# Substitutions in a nanobody directed at a YHS domain-containing protein

The surface that the binder covers is a patchwork of helices and loops, where aromatic and aliphatic side chains lie beside lysines and asparagines. It belongs to a YHS domain-containing protein from Alphaproteobacteria, and the binder is a nanobody (VHH). All structures and binding effects described here are computed rather than measured.

Target sequence: MKRFAFAALAAISFGLPAFAGPQFVDQTGYAVSGYDVVAYRSLDQVAVGQPQAAAVPGRTDITAEYNGAKFAFFSEENRAKFLENPAYFVPQYDGHCAYGVSKGGKVPGNPNLWRIVDDRLYLNITKNVVSFWEEDIPGNINLAEGNWPGIEPKDASGNPIPNFTSSAPNN

Starting binder: QVQLVESGGGLVQAGGSLRLSCAASGSIIRYLAVGWYRQAPGKQRELVAAIFDEVLIGYADSVKGRFTLSRDNAKNTVYLQMNSLKPEDTAVYYCNVENDGDYWGQGTQVTVSS

Predicted complex (target, then binder):
């Protein structure tokens, strides 16, 4: 059940500008829902078809800005690594669903539905989408790469991540 | 609590068509990630198609080009249009909200005769 406060976040009454920058940011106010993008590289990656380890929450007091968005980190060490090479750690497609881009659209990426392929971090939006994406990862990445130049200039998705409640950042 | 009710199954000749419906109550289907699954006797349940929104619809390779998933928000219903049916499509078909636990209703039987 979604909390009452989430409905208030969707209020359009202020006439605010379009979504901040190209990076997907959800109701947490953080890129990747406040999960530490560096920490993925410390998680063991399991075989395709098996569930990955959960993403590592960042801390509210350990952050950096990149690509017009705020990122949170589990440790100062991870923040320092990020600052040395942010582009290396951020998920592809500005944190949007990789399968969605292969279909020509921007929908949210779920921080827990991740995979590193050829040293690049990808997110997908739901477990079913992960299943479809994993049927042909190289083909889906190829399609997404072809679509991305035309999609990249569009506003980041304003949709919530379905069936997901962030436990990040902490504090 | 979301409730989903499947309907539209039946007996059809190979090459024929059926349209399955998955009607939602207790929530608005537009905000749900809905999947269609099928289970043939003696086989594991398999994902057939899933929809999050109108641009993000996925299909298993075995049904691509033959099955079409759509959503009618006014009727709070998701449809699975099944064309060019084959005997191997014979199964009980279920819809489910993704990540809504392990409860599966009785589903709707689809039987494709040769």
């Amino acid at each position: 059940m979604k909390r009452f406060a989430f409905a208030a976040l969707a209020a359009i009454s202020f006439g605010l500008p379009a979504f901040a920058g190209p990076q997907f940011v959800d109701q947490t106010g953080y890129a990747v829902s406040g999960y530490d993008v560096v920490a993925y590289r410390s998680l063991d990656q399991v075989a395709v078809g098996q569930p990955q380890a959960a993403a590592v929450p960042g801390r509210t007091d350990i952050t950096a800005e990149y690509n017009g968005a705020k990122f949170a980190f589990f440790s100062e060490e991870n923040r320092a690594k990020f600052l040395e090479n942010p582009a290396y750690f951020v998920p592809q497609y500005d944190g949007h669903c990789a399968y969605g881009v292969s279909k020509g659209g921007k929908v949210p990426g779920n921080p827990n539905l991740w995979r590193i392929v050829d040293d690049r971090l990808y997110l997908n939006i739901t477990k079913n989408v992960v299943s479809f994406w994993e049927e042909d990862i190289p083909g889906n990445i190829n399609l997404a790469e072809g679509n991305w130049p035309g999609i990249e200039p569009k506003d980041a998705s304003g949709n919530p991540i379905p069936n997901f409640t962030s436990s990040a950042p902490n504090n | 609590q979301v409730q989903l009710v499947e309907s539209g199954g039946g007996l059809v000749q190979a090459g024929g068509s059926l349209r399955l419906s998955c009607a939602a109550s207790g929530s608005i289907i537009r905000y749900l990630a809905v999947g269609w699954y099928r289970q043939a006797p003696g086989k594991q349940r398999e994902l057939v198609a899933a929809i999050f929104d109108e641009v993000l619809i996925g299909y298993a390779d075995s049904v691509k080009g033959r099955f079409t998933l759509s959503r009618d928000n006014a009727k709070n219903t998701v449809y699975l249009q099944m064309n060019s049916l084959k005997p191997e499509d014979t199964a009980v078909y279920y819809c489910n909200v993704e990540n809504d636990g392990d409860y599966w209703g009785q589903g709707t039987q689809v039987t494709v005769s040769s």

Residues are numbered sequentially along each chain, without an antibody numbering scheme. Substitutions always refer to the binder, and each candidate is compared with its parent, the best design up to that point.

## E98K

The binder with E98K, in CDR3, should bind far less avidly than the parent. The original glutamate hydrogen-bonds to target Thr126, Asn128 and the backbone of Lys127. With lysine, no reliable pose emerges, plausibly because a hydrogen-bond acceptor gives way to a positive charge beside the target's Lys127.

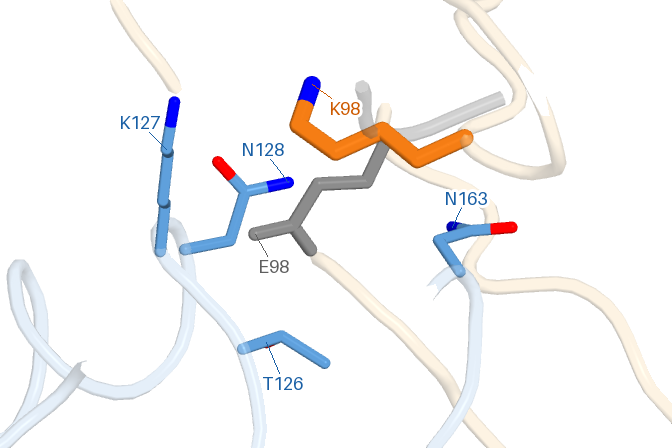
E98K laid onto the parent's pose near target Thr126, Lys127, Asn128 and Asn163, with the old side chain gray, the new one orange and target residues blue. Each close-up shows one of several predicted models, with close polar atoms joined by dashes; the text counts only contacts that most of the models share.

## L56G

L56G, in CDR2, is a predicted loss for binding. The leucine rests against target Tyr99, Val107 and Val129, whereas glycine makes no lasting contact. The pose shifts and binder Glu98 loses its bonds to target Asn128, suggesting that this hydrophobic contact helps seat the whole nanobody.

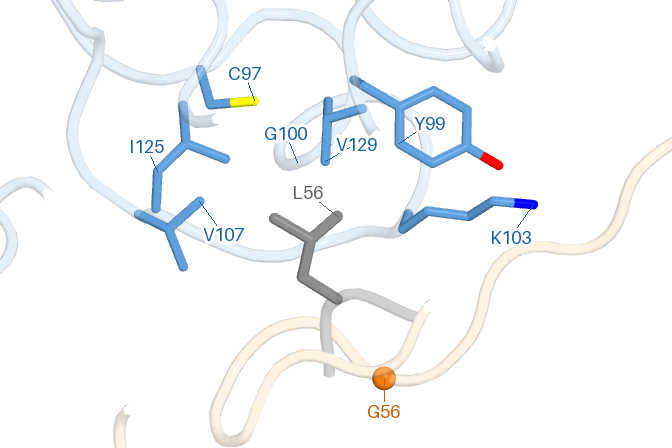
L56G with target residues including Tyr99, Val107 and Val129.

## G58S

As a result of G58S, in CDR2, predicted affinity increases greatly. Glycine only grazes target Tyr99 and Phe132; serine sits against both rings and hydrogen-bonds to Tyr99. A small hydroxyl-bearing side chain appears to fit this gap well. Elsewhere, binder Glu98 trades bonds to target Thr126 and the Asn128 backbone for one to Asn163, and binder Asp61 is no longer near the like-charged target Glu135. This candidate becomes the parent.

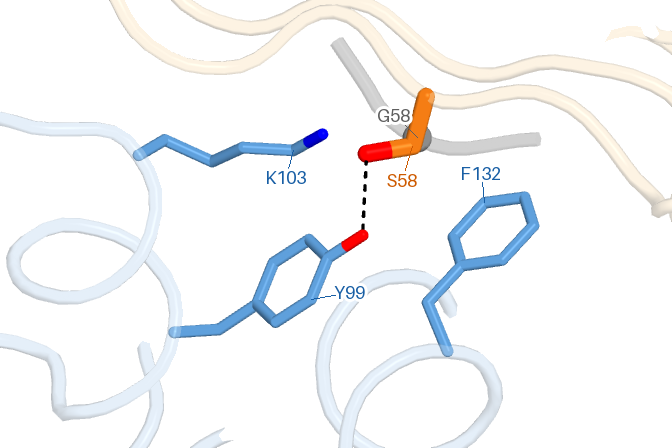
G58S with target Tyr99, Lys103 and Phe132.

## V34I and D53M

Introducing V34I in CDR1 and D53M in CDR2 sharply lowers predicted affinity. Position 34 makes no persistent contact in either form. Asp53 hydrogen-bonds to target Asn159, while the methionine lies against target Tyr99, Gly100, Val107 and Val129 in a different pose. Those hydrophobic contacts apparently do not compensate for the rearrangement, though neither substitution can be blamed alone.

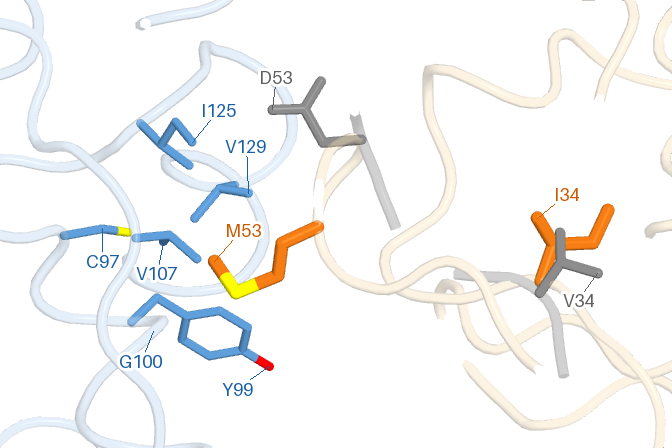
D53M and V34I near target Tyr99, Gly100, Val107 and Val129, with the parent laid onto the candidate's pose.

## Y59K

The Y59K form, altered in CDR2, is expected to grip the target much less tightly. Tyrosine only brushes target Phe132, and lysine loses even that. Binder Ala33 also moves from target Pro162 to Thr126, and binder Leu56 leaves target Gly100 and Lys103. The tyrosine may therefore matter indirectly, by supporting the binding surface.

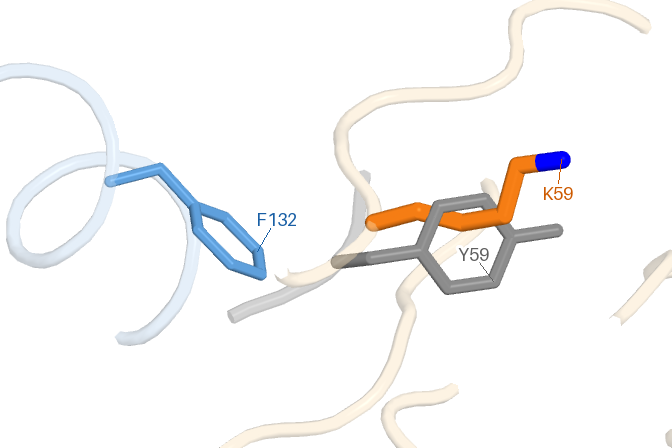
Y59K with target Phe132.

## G101N

Variant G101N, in CDR3, is modelled as a compromised binder. The glycine lightly touches target Asn163, whereas asparagine finds no stable partner, and binder Glu98 loses its hydrogen bond to Asn163. Glycine may permit a loop shape that a side chain disturbs.

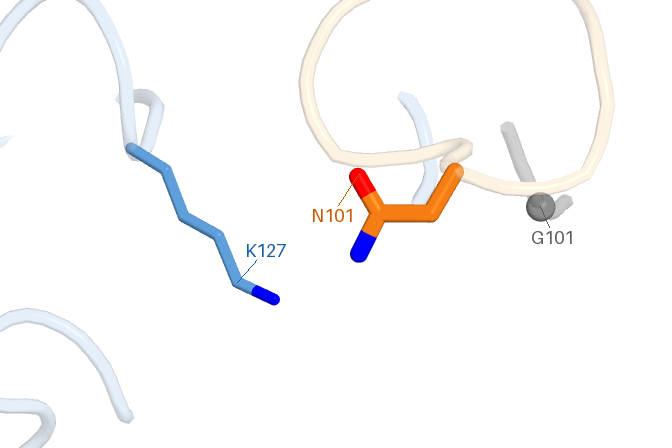
G101N near target Lys127, with the parent laid onto the candidate's pose.

## A33V and D102E

The binder with A33V in CDR1 and D102E in CDR3 should bind far less avidly than the parent. Ala33 meets target Pro162, but valine meets Thr126 instead, and binder Phe52 also loses the proline. Asp102 forms a salt bridge with target Lys127, which the longer glutamate scarcely reaches. Both substitutions keep the chemistry and add length or bulk, so fit is the likely problem at one or both sites.

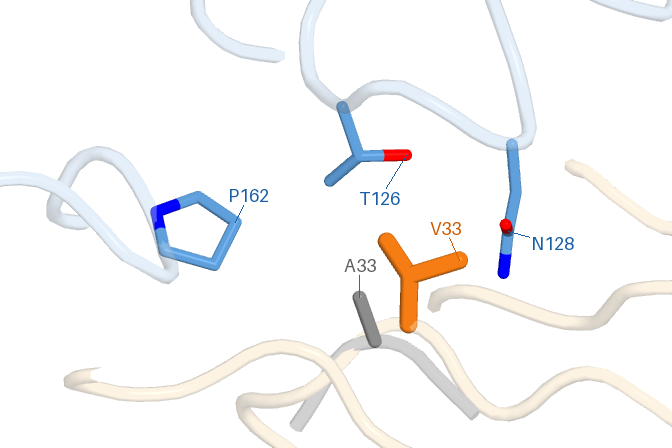
A33V with target Thr126, Asn128 and Pro162.

## G35R and N99Y

G35R in CDR1 with N99Y in CDR3 is a large predicted loss for binding. In the parent, Gly35 lies at the edge of target Asn128, and Asn99 forms a backbone-to-backbone hydrogen bond with target Asn163. The candidate yields no dependable pose. Either bulky replacement could crowd the interface, but their effects cannot be separated.

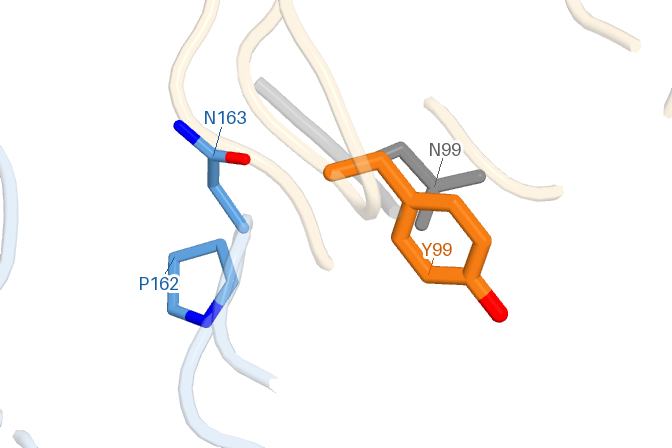
N99Y near target Pro162 and Asn163, with the candidate laid onto the parent's pose.

## Y59Q

As a result of Y59Q, in CDR2, predicted affinity decreases, though less than with lysine. Glutamine keeps the tyrosine's marginal contact with target Phe132, but binder Asp61 again approaches target Glu135. That repulsion may contribute, and both replacements are consistent with a supporting role for the aromatic ring.

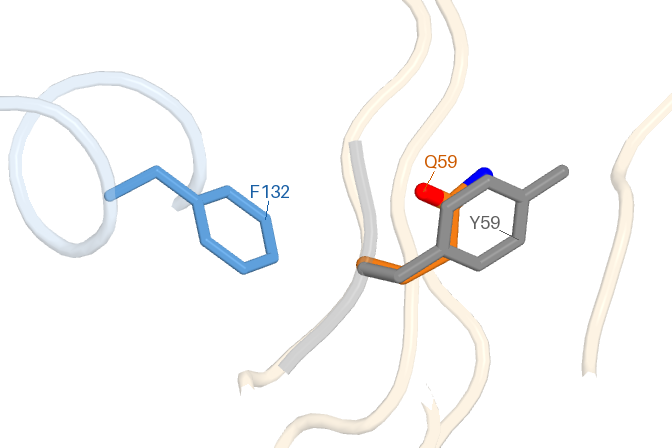
Y59Q with target Phe132.

## Y31H and N99H

Introducing Y31H in CDR1 and N99H in CDR3 raises predicted affinity. Tyr31 has no regular partner, whereas His31 hydrogen-bonds to target Asn159 as binder Asp53 gives up its own bond there. His99 keeps the backbone bond to target Asn163. This exchange of partners does not clearly explain the gain. Both substitutions are carried forward.

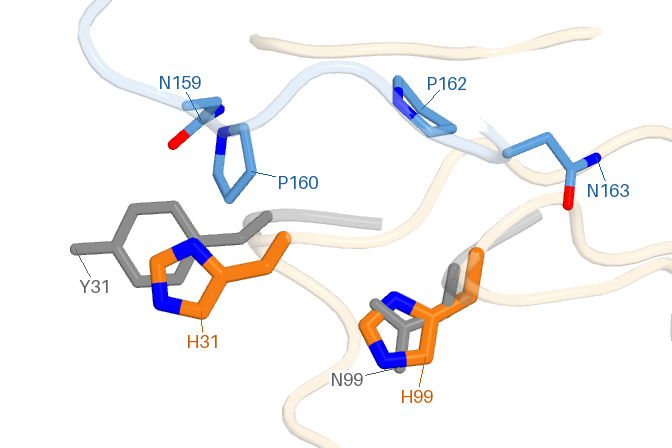
N99H and Y31H with target Asn159, Pro160, Pro162 and Asn163.

## L56I and H99S

The form with L56I in CDR2 and H99S in CDR3 is expected to grip the target more tightly. Isoleucine retains the leucine's contacts with target Tyr99 and Gly100 and adds Val129, while serine preserves the backbone bond to target Asn163. Binder Val55 gains target Val107, and binder Asp53 regains target Asn159. The branched isoleucine may fit the hydrophobic patch better, although its effect is not isolated. This candidate becomes the parent.

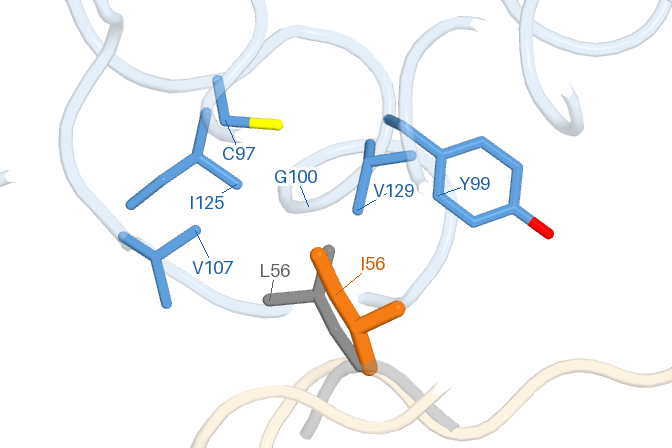
L56I with target residues including Tyr99, Gly100, Val107 and Val129.

## E98R

Variant E98R, in CDR3, is modelled as a severely compromised binder. In this parent, the glutamate forms a salt bridge with target Lys127 and a hydrogen bond to Asn163. Arginine instead lies against target Lys103 in a shifted pose, and binder Ser99 loses its backbone bond. As with lysine, a positive charge appears poorly suited to the site beside Lys127.

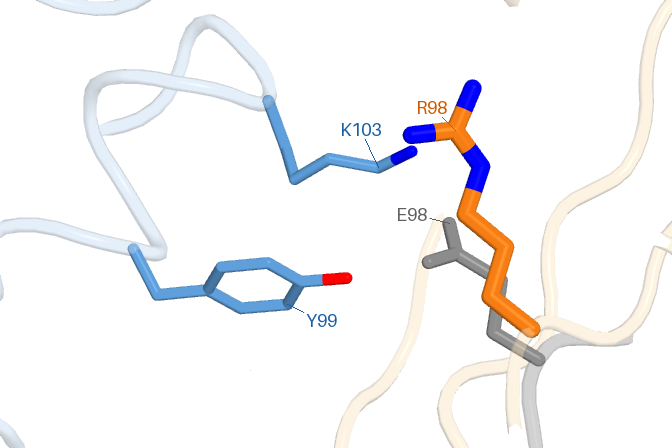
E98R near target Tyr99 and Lys103, with the parent laid onto the candidate's pose.

## H31A and S99G

The binder with H31A in CDR1 and S99G in CDR3 should bind about as avidly as the parent. His31 now only skims target Asn159, so alanine gives up little, and glycine maintains the backbone bond to target Asn163. Binder Leu32 and Phe52 pick up target Pro160 and Thr126, respectively. Neither replaced side chain seems essential, and the parent is retained.

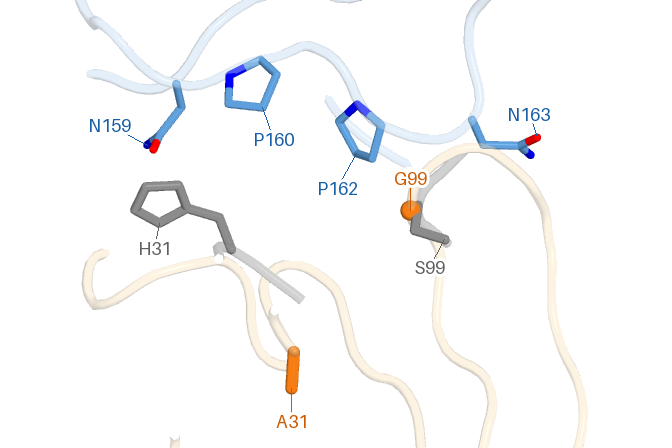
S99G and H31A with target Asn159, Pro160, Pro162 and Asn163.

## F52I and V55R

F52I with V55R, both in CDR2, is a predicted loss for binding. Phe52 spans target Val107, Ile125, Asn159 and Pro162; isoleucine keeps Val107 and Ile125 and adds Val129, but no longer reaches the Asn159–Pro162 loop. Val55 nestles against target Gly100, Gly105 and Val107, whereas arginine makes only glancing contact with Lys103 through Gly105. Binder Asp53 also loses target Asn159. Poorer packing at either position could account for the result.

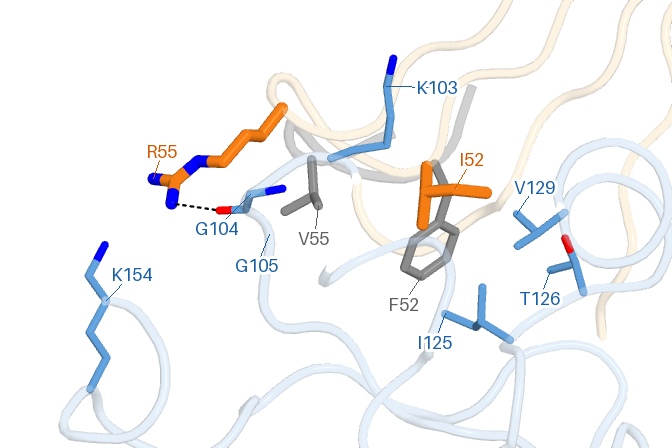
F52I and V55R with target residues including Lys103, Gly105, Ile125 and Val129.

## A33V and D53T

As a result of A33V in CDR1 and D53T in CDR2, predicted affinity decreases steeply. Valine again meets target Thr126 in place of Pro162, and threonine loses the aspartate's hydrogen bond to target Asn159. Binder Phe52 leaves the proline, and binder Val55 leaves target Gly100 and Gly105. The recurring displacement suggests that position 33 has little spare room, but valine is never tested alone.

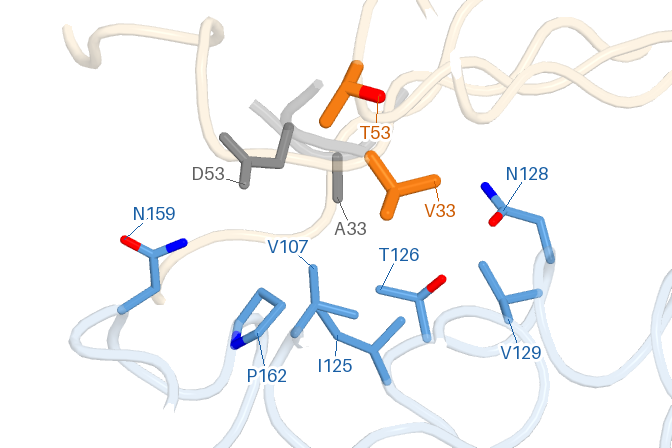
A33V and D53T with target residues including Thr126, Asn159 and Pro162.

## N96G and E98Q

Introducing N96G and E98Q, both in CDR3, greatly lowers predicted affinity. Asn96 hydrogen-bonds to target Lys127 and Asn128, and glycine reaches neither. Gln98 still touches Lys127 and bonds to it through the backbone, but cannot form the glutamate's salt bridge. Binder Tyr37 loses target Asn128, and binder Ser99 loses target Asn163. Together, the substitutions appear to unravel the polar network.

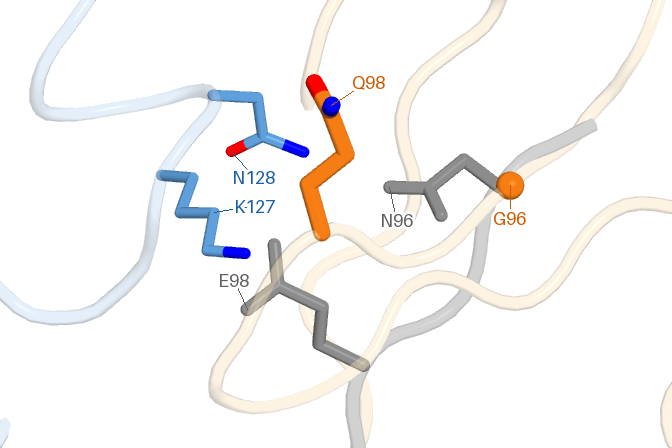
E98Q and N96G near target Lys127 and Asn128, with the parent laid onto the candidate's pose.

## The resulting design

The best design carries Y31H, L56I, G58S and N99S. It is predicted to bind far better than the starting nanobody, and its interface is modelled with confidence.

Final binder: QVQLVESGGGLVQAGGSLRLSCAASGSIIRHLAVGWYRQAPGKQRELVAAIFDEVIISYADSVKGRFTLSRDNAKNTVYLQMNSLKPEDTAVYYCNVESDGDYWGQGTQVTVSS

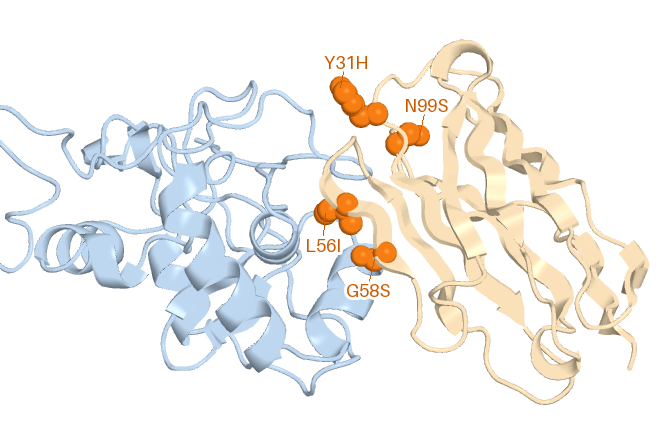
The whole final complex, with the target pale blue, the binder pale orange and side chains that differ from the start shown as orange spheres.

## What the target asks of a binder

The predictions favor close hydrophobic packing from CDR2. Binder Phe52 bridges target Val107, Ile125 and Pro162, Val55 covers the glycine-rich edge, and position 56 needs an aliphatic side chain against target Tyr99 and Val129. Serine at binder position 58, hydrogen-bonded to target Tyr99, gives the clearest single gain. Binder Leu47 and Ala50 complete the cover over target Phe132.

Around target Lys127 and Asn128, the predictions favor acidic and polar partners: binder Glu98 and Asp102 for salt bridges, and Asn96 and Tyr37 for hydrogen bonds. The target's Asn159–Asn163 loop is held by binder Asp53, Ala33 and the backbone of position 99, which accepts asparagine, histidine, serine or glycine. Binder position 31 also appears tolerant.

The changes most clearly disfavored are a positive charge at binder position 98, glycine at 56, lysine or glutamine in place of Tyr59, and asparagine in place of Gly101. On the weaker evidence of paired substitutions, the predictions also favor keeping Asp53 and avoiding added bulk at positions 33 and 35.